# A nanobody against UDP-N-acetylglucosamine 2-epimerase

## The starting design and how it sits

The starting design is a 120-residue nanobody whose three binding loops, CDR1, CDR2 and CDR3, rest against UDP-N-acetylglucosamine 2-epimerase from Coriobacteriaceae.

Target sequence, possibly a single domain of the enzyme: MVDSIQDVCFAGDGRLRLLIVVGTRPEIIRLSEVIKKCRRHFDCLLAHTGQNYDYTLNGIFFRDLGLDDPDVYLDCAGDDLGSSIGNIIDRSYKLMAWVKPDALLVLGDTNSCLSAIPAKRLHIPIFHMEAGNRCR

Starting nanobody: QVQLQESGGGLVQPGGSLRLSCAASGSTSSIQTMGWYRQAPGKQREQVATISSNGRIEYADSVKGRFTISRDNAKNTVYLQMNSLKPEDTAVYYCNAVVRYGRRPKLQSWGQGTQVTVSS

This is the structural model for those sequences.
């Protein structure tokens, strides 16, 4: 699924609305069990930044990890690092302004963590998962 | 695919009541949430009431205590009982379904809308 933020929605089923942002293979593998738990207990959206053109853009990658597909791909890869960083901030802002999550979850030592910048501006609570830490 | 058909709108005086119906057809077993949204002239579409497949209900603050959402699973139909109607409730009311097929992203289906007019 390509990039129409306007088509993205929470189920709206009364549970806490949690946005999770990932973008690289190490992030997705390290967070995979956390993502599964969060989807069971919360109304979740999973956003893939698309900051690299790699195998994690392939739906089979998510399926092989037992994960549901990302709800949106933000297509953040630019012509250089600066453009990619700018796209992450811009497109995650637009996503959060549209879907209005109750909280954002990111892995703290990654480019996906740049989404915390617009989350702070939108007053959305942020859960920073530290490198090496796992939500049990 | 899910198709939605609303009915029950109309003209009513302040303090009156209307009951909206929304019949779902197609792949209805995949519906996670159904509900009602409304759009007044010059305003953005807003959530009014939703009911999830597990029975959880949410209402907009502006309608709590006056509107009641319910569902008849046998008919795949949701209802919005609107009591104590106010001129501010005047809008086109849209039925909405949030649908999920397996592991894929959630999708929305919308009805065509039904006009509710509360005239003082």
């Amino acid at each position: 699924m390509v990039d129409s933020i306007q088509d993205v929605c929470f189920a709206g089923d009364g549970r806490l609305r949690l946005l999770i942002v990932v973008g690289t293979r190490p992030e997705i593998i390290r967070l995979s069990e956390v993502i599964k738990k969060c989807r069971r207990h919360f109304d979740c959206l999973l956003a893939h930044t698309g900051q690299n053109y790699d195998y994690t853009l392939n739906g089979i990658f998510f399926r092989d990890l037992g994960l549901d597909d990302p709800d949106v791909y933000l297509d953040c890869a630019g012509d250089d690092l600066g453009s990619s960083i700018g796209n992450i901030i811009d497109r995650s802002y637009k996503l959060m302004a549209w879907v209005k999550p109750d909280a954002l979850l990111v892995l703290g030592d990654t480019n996906s963590c740049l989404s915390a910048i617009p989350a702070k501006r939108l007053h959305i609570p942020i859960f920073h998962m530290e490198a090496g830490n796992r939500c049990r | 695919q899910v198709q939605l058909q609303e009915s029950g709108g109309g003209l009513v005086q302040p303090g009156g009541s209307l009951r909206l119906s929304c019949a779902a057809s197609g792949s209805t077993s995949s519906i996670q949430t159904m509900g009602w949204y409304r759009q007044a002239p010059g305003k953005q579409r807003e959530q009014v009431a939703t009911i999830s497949s597990n029975g959880r209900i949410e209402y907009a603050d502006s309608v709590k205590g006056r509107f009641t959402i319910s569902r008849d699973n046998a008919k795949n139909t949701v209802y919005l009982q609107m009591n104590s109607l106010k001129p501010e409730d005047t809008a086109v009311y849209y039925c909405n379904a949030v649908v999920r097929y397996g592991r894929r992203p959630k999708l929305q289906s919308w009805g065509q809308g039904t006009q509710v007019t509360v005239s003082s």

Residues are numbered sequentially along each chain, not by an antibody scheme. All structures here are predictions, and every effect on binding is computed from them rather than measured.

The nanobody mainly meets two stretches of the target. One is the loop from Cys9 to Gly14. Binder residues Val98, Lys106 and Gln108 of CDR3 lie against its beginning, Thr33 of CDR1 hydrogen-bonds to its middle, and Ser52, Arg56 and Glu58 of CDR2 cover its end. The other is an acidic stretch from Leu67 to Asp71, met by the binder's Arg100, Arg103, Pro105 and Lys106. The target's Arg15, Arg39 and Arg63 add positive charge nearby.

Each candidate below carries one mutation made on the best design so far, initially the starting design.

## The CDR3 contacts

Mutating arginine 100 to glutamine gives a candidate that looks, in the prediction, like neither a better nor a worse binder than the starting design. Arg100 forms a salt bridge with the target's Asp68 but also sits near its like-charged Arg39. Glutamine only grazes Asp68, and binder residues Arg103 and Lys106 lose some packing. Removing an attraction and a repulsion together may roughly cancel out. Arginine stays.

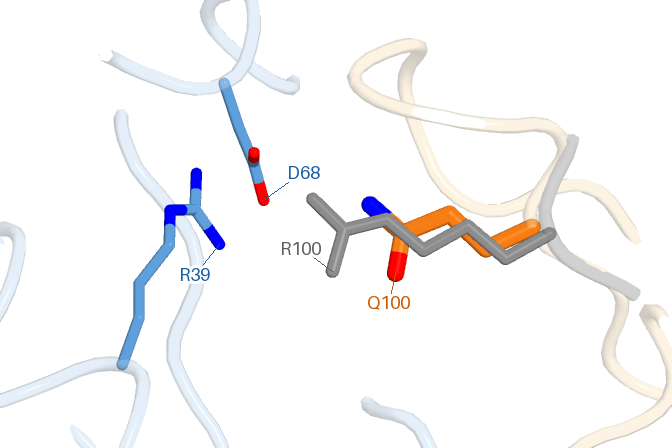
Arginine 100 to glutamine near target Arg39 and Asp68, with the old side chain gray, the new one orange and target residues blue. The close-ups each come from a single predicted structure, whose polar contacts are dashed; the description keeps to bonds found in a majority of the models.

With valine 98 changed to isoleucine, the binder is expected to bind far less avidly. Valine rests against the target's Cys9 and Ala11, whereas the mutant cannot be placed reliably on the target. Isoleucine is only one carbon larger, which suggests a tight space, though there are no new contacts to confirm it. Valine stays.

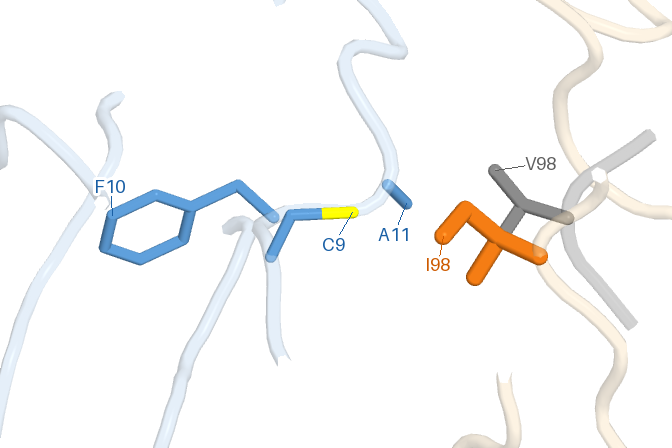
Valine 98 to isoleucine, with target Cys9, Phe10 and Ala11.

## CDR2 and CDR1 on the target's loop

Versus the starting design, the candidate with arginine 56 changed to tyrosine is predicted to be much the stronger binder. Arg56 lies against the target's Asp13 and Arg15, bringing positive charges together. Tyrosine keeps the Asp13 contact and settles against Gly14, while the binder's Asn54 gains a hydrogen bond to the Asp13 backbone. A neutral ring probably relieves the repulsion and fits well over glycine, where the main chain is exposed. Tyr56 is carried forward.

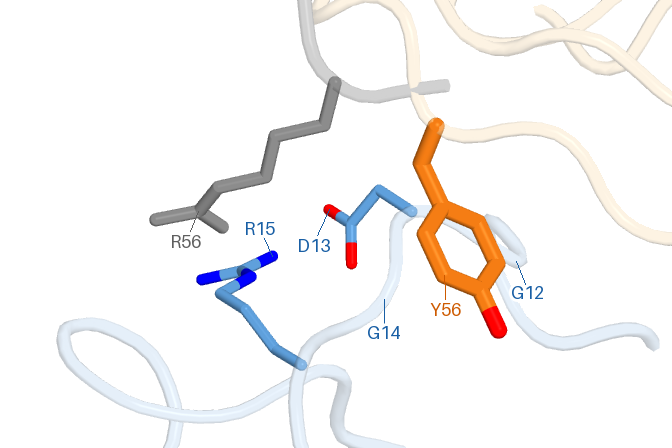
Arginine 56 to tyrosine, with target Gly12, Asp13, Gly14 and Arg15.

Should threonine 33 be mutated to serine, the prediction is that the target will be held more weakly. Both residues hydrogen-bond to the backbone of the target's Ala11, so the contacts do not explain the loss. Threonine's extra methyl group may help orient its hydroxyl. Threonine is kept.

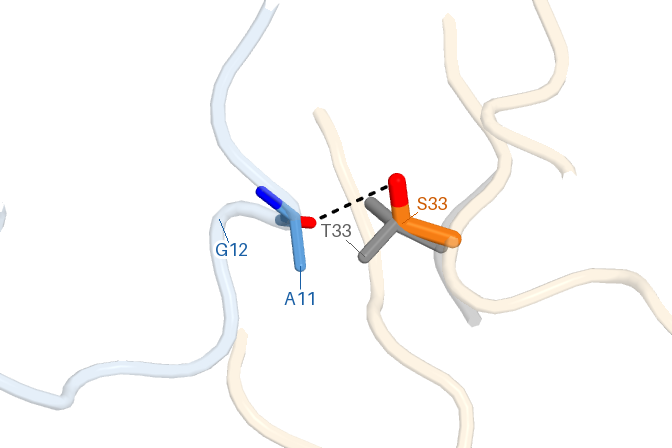
Threonine 33 to serine beside target Ala11 and Gly12.

## Along CDR3

The binder with arginine 103 changed to tyrosine should, as modelled, bind about as avidly as the best design so far. In that design, Arg103 hydrogen-bonds to the backbone of the target's Leu67 and leans on Asp68. Tyrosine instead lies against Arg63, Asp68 and Asp69, with a main-chain hydrogen bond to Asp69. Touching more of the target brings no clear gain, and the mutation is set aside.

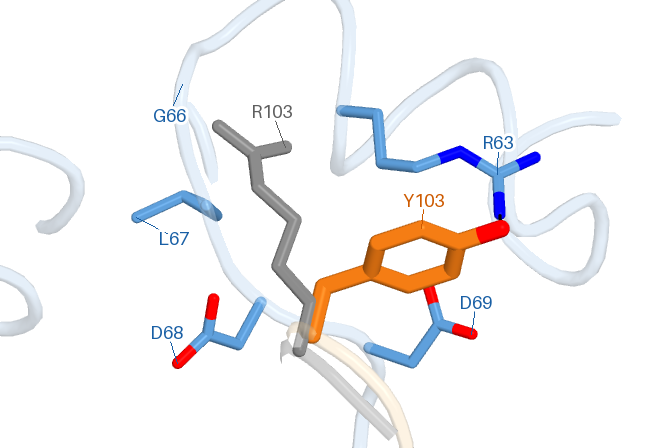
Arginine 103 to tyrosine, with target Arg63 and Gly66 through Asp69.

Lysine 106 to tryptophan, when placed in the best design so far, shifts predicted binding very unfavorably. Lysine runs along the target's Cys9, Phe10 and Ala11 and hydrogen-bonds to the Cys44 backbone. Tryptophan retains only the Ala11 contact, and the binder's Arg103 comes away from target Asp68. The broad, rigid ring seems unable to follow the path of a slender chain. Lysine stays.

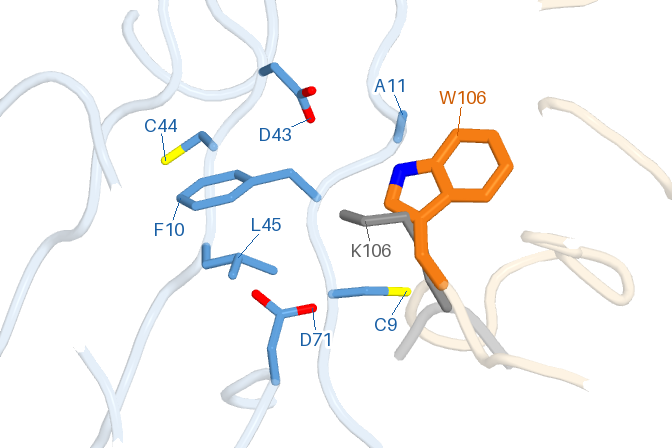
Lysine 106 to tryptophan, with target Cys9 through Ala11, Asp43 through Leu45, and Asp71.

The valine 98 to lysine candidate looks, by computation, like a far worse binder than the best design so far. Valine touches the target's Cys9, but with lysine no dependable arrangement of the complex emerges. Enclosing a charge could be costly, although the failure of uncharged isoleucine points to size as the shared problem. Valine is retained.

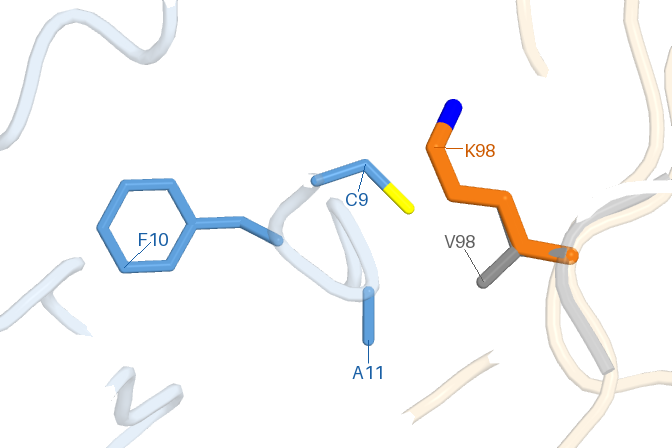
Valine 98 to lysine, laid onto the earlier design's pose, with target Cys9, Phe10 and Ala11.

With lysine 106 changed to tyrosine, the binder is predicted to bind less avidly. Tyrosine preserves the packing against the target's Cys9, Phe10 and Ala11 and reaches Leu45, and the binder's Arg103 gains a salt bridge to target Asp68. However, the hydrogen bond to the Cys44 backbone disappears. Both aromatic replacements lose that bond, which suggests it matters, and tyrosine's fuller packing may explain its smaller penalty. Lysine again stays.

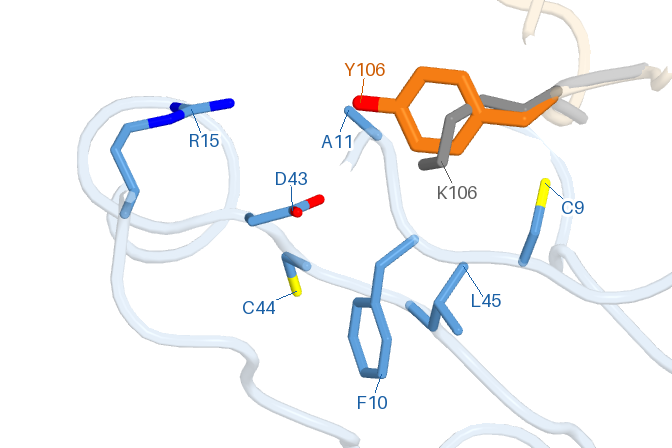
Lysine 106 to tyrosine, with target Cys9 through Ala11, Arg15, and Asp43 through Leu45.

Versus the best design so far, the arginine 103 to asparagine candidate is computed to be about an equally good binder. Asparagine still touches the target's Asp68, and it trades the hydrogen bond to Leu67 for one between its own backbone and that of Asp69. Neither length nor positive charge appears essential here. The mutation is not kept.

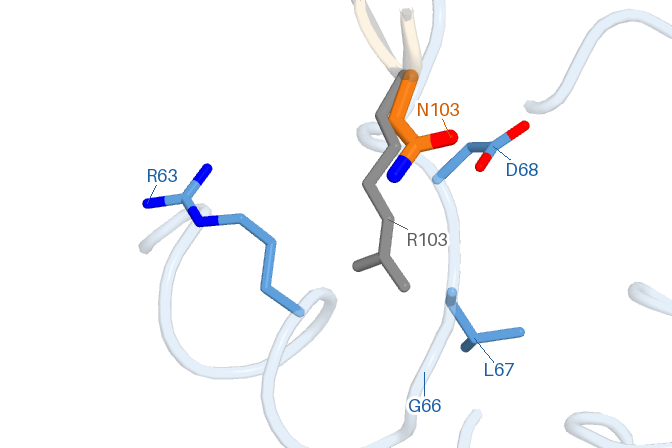
Arginine 103 to asparagine, with target Arg63, Gly66, Leu67 and Asp68.

## CDR1 and CDR2 beside target Ala11 and Asp13

Should threonine 33 be mutated to glutamine, the target is expected to be held far more weakly. Threonine hydrogen-bonds to the backbone of the target's Ala11, while the mutant's placement is too uncertain to read contacts from. A longer side chain may be awkward so close to the target's main chain. Threonine remains.

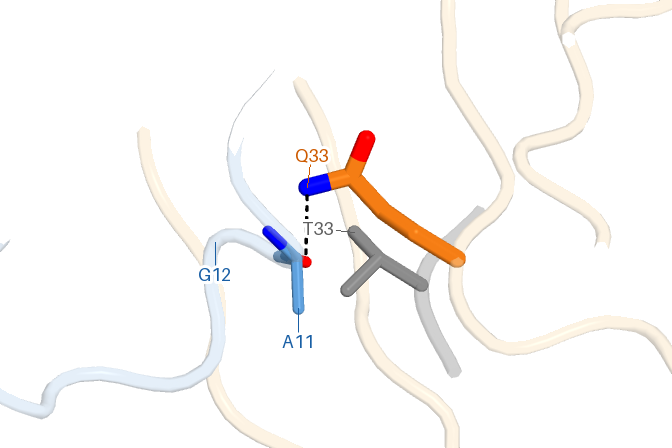
Threonine 33 to glutamine, with target Ala11 and Gly12.

The binder with serine 52 changed to tyrosine should, by prediction, bind far less avidly than the best design so far. The small serine sits against the target's Asp13, and the tyrosine candidate finds no convincing way to sit on the target. A plausible reading is that the ring lacks room here, even though one fits at nearby binder position 56. Serine stays.

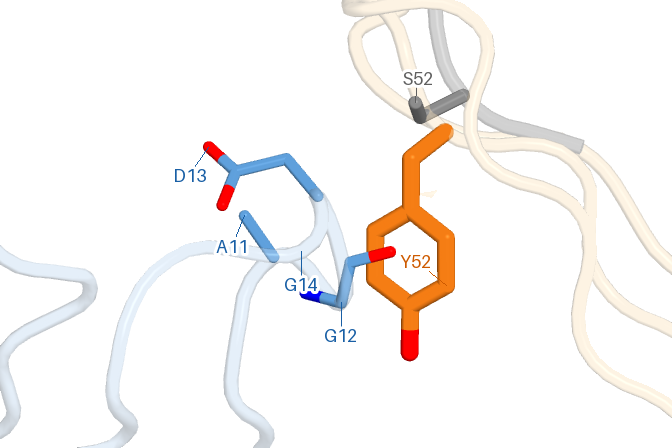
Serine 52 to tyrosine, laid onto the earlier design's pose, with target Ala11 through Gly14.

## CDR3 and the acidic stretch

Arginine 100 to lysine, when placed in the best design so far, shifts predicted binding favorably. Lysine keeps the salt bridge with the target's Asp68, but its charge is no longer close to the target's Arg39. Recall that glutamine gives up both interactions for no net change. Lysine probably gains by keeping the attraction while shedding the repulsion. Lys100 joins Tyr56 in the best design so far.

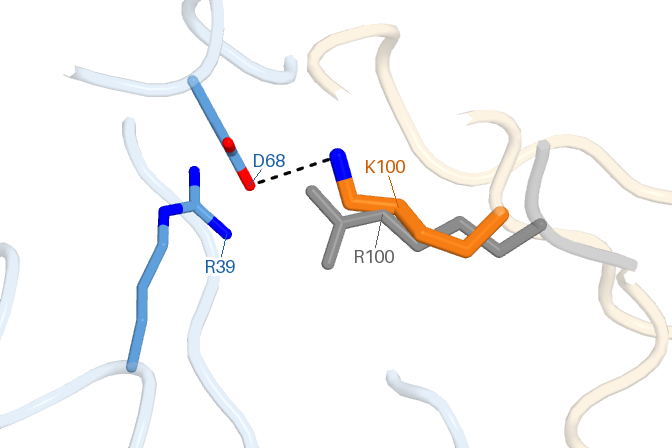
Arginine 100 to lysine, with target Arg39 and Asp68.

The arginine 103 to lysine candidate looks, as modelled, like neither a better nor a worse binder than this updated design. Arg103 now lies against the target's Arg63 and Asp68 and makes a main-chain hydrogen bond with Asp69. Lysine does the same and adds a hydrogen bond to the Gly66 backbone, without evident benefit. Arginine stays.

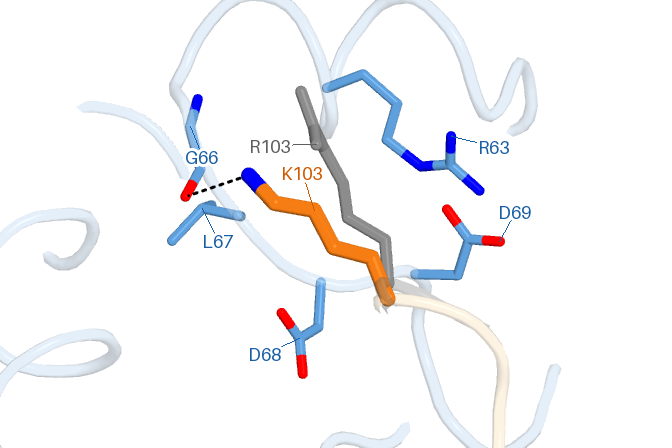
Arginine 103 to lysine, with target Arg63 and Gly66 through Asp69.

With glycine 102 changed to arginine, the binder is expected to bind far less avidly. Glycine only brushes the target's Asp68. Arginine finds no lasting partner despite the acidic surface nearby, and the binder's Arg103 loses its packing against Asp68. Glycine allows backbone angles that other residues resist, so its role may be to shape CDR3. It is retained.

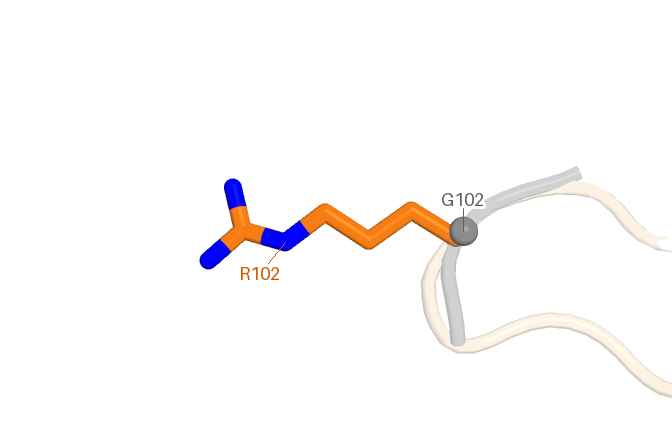
Glycine 102 to arginine, with no target residue close enough to be drawn.

Versus the best design so far, the proline 105 to leucine candidate is predicted to be much the weaker binder. Proline rests on the target's Asp71, while leucine makes no consistent contact. The binder also loses the Lys100 salt bridge to Asp68, the Arg103 backbone bond to Asp69 and the packing of Gln32 against Ala11. A new salt bridge from Lys106 to target Asp43 and a hydrogen bond from Gln108 to the backbone of target Gln6 do not compensate. Such widespread changes suggest that proline braces the loop, and it stays.

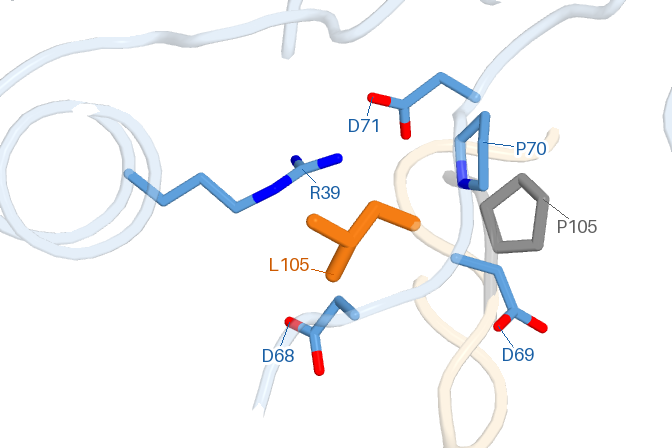
Proline 105 to leucine, with target Arg39 and Asp68 through Asp71.

Should proline 105 be mutated to tyrosine, the prediction is that the target will be held far more weakly. The nanobody shifts position, and tyrosine meets the target's Ala11 instead of Asp71. The binder's Arg103 gains a salt bridge to Asp68 but loses its backbone bond to Asp69, Lys100 loses its salt bridge, and Lys106 leaves target Phe10. Both replacements disturb the same links to the acidic stretch, supporting a structural role for proline, which is kept.

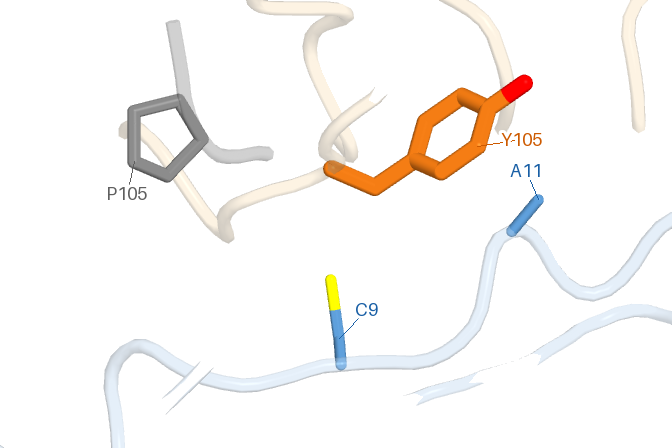
Proline 105 to tyrosine, with the old binder laid onto the new pose, beside target Cys9 and Ala11.

## Backbone contacts from CDR1 and CDR3

The binder with threonine 33 changed to glutamine, this time alongside Lys100, is expected to bind less avidly than the best design so far. Here the complex can be read: glutamine keeps threonine's hydrogen bond to the target's Ala11 backbone and adds one to Gly12. These contacts do not account for the loss, though accommodating a longer, more flexible chain may carry a cost. Threonine stays.

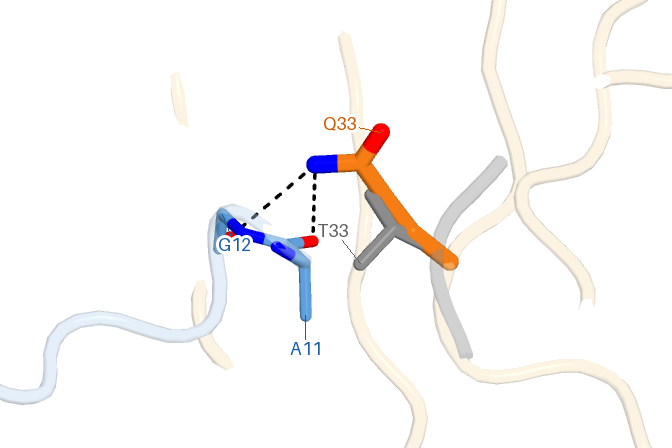
Threonine 33 to glutamine beside target Ala11 and Gly12.

Arginine 103 to tyrosine, when placed in the design carrying Lys100, leaves predicted binding about where it was. Tyrosine retains the packing against the target's Arg63 and Asp68 and the main-chain bond with Asp69. It adds a hydrogen bond to Arg63 and packing against Asp69, yet side-chain identity again seems to matter little. The mutation is not adopted.

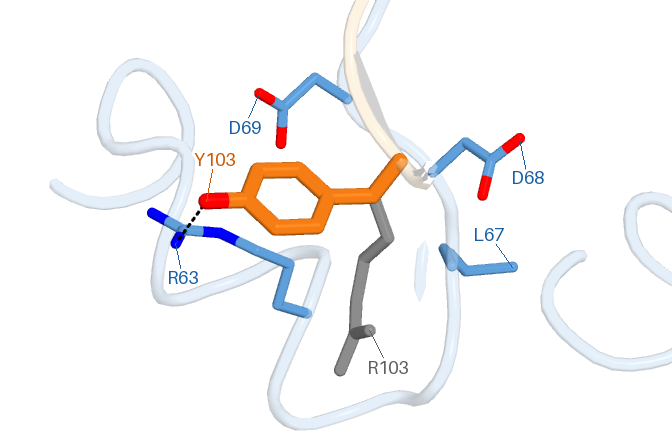
Arginine 103 to tyrosine, with target Arg63, Leu67, Asp68 and Asp69.

## The whole interface

The best design overall carries arginine 56 to tyrosine and arginine 100 to lysine. It is predicted to bind far better than the starting design, and its interface is modelled with confidence.

Final nanobody: QVQLQESGGGLVQPGGSLRLSCAASGSTSSIQTMGWYRQAPGKQREQVATISSNGYIEYADSVKGRFTISRDNAKNTVYLQMNSLKPEDTAVYYCNAVVKYGRRPKLQSWGQGTQVTVSS

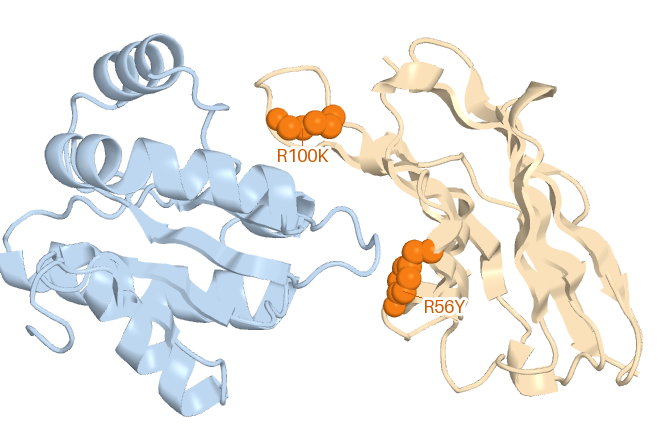
The final complex, with the target pale blue, the binder pale orange and the changed side chains, Tyr56 and Lys100, as orange spheres.

Along the target's Cys9 to Gly14 loop, the predictions favor compact binder residues: threonine at 33 to bond with the Ala11 backbone, serine at 52 against Asp13 and valine at 98 against Cys9. At binder position 56 they prefer a neutral aromatic ring over Asp13 and Gly14. At 106 they favor a slender lysine that follows the loop and reaches the target's Cys44 backbone.

At the acidic stretch, they favor a lysine at binder position 100 that pairs with target Asp68 while staying clear of Arg39, together with Gly102 and Pro105, which probably maintain the shape of CDR3. Binder position 103 is permissive, accepting arginine, lysine, asparagine or tyrosine about equally.

The predictions argue against larger side chains at binder positions 33, 52 and 98, trimming 33 to serine, aromatic rings at 106, and replacing Gly102 or Pro105. Positive charge on the binder needs careful placement, because this target's aspartates have arginines close by.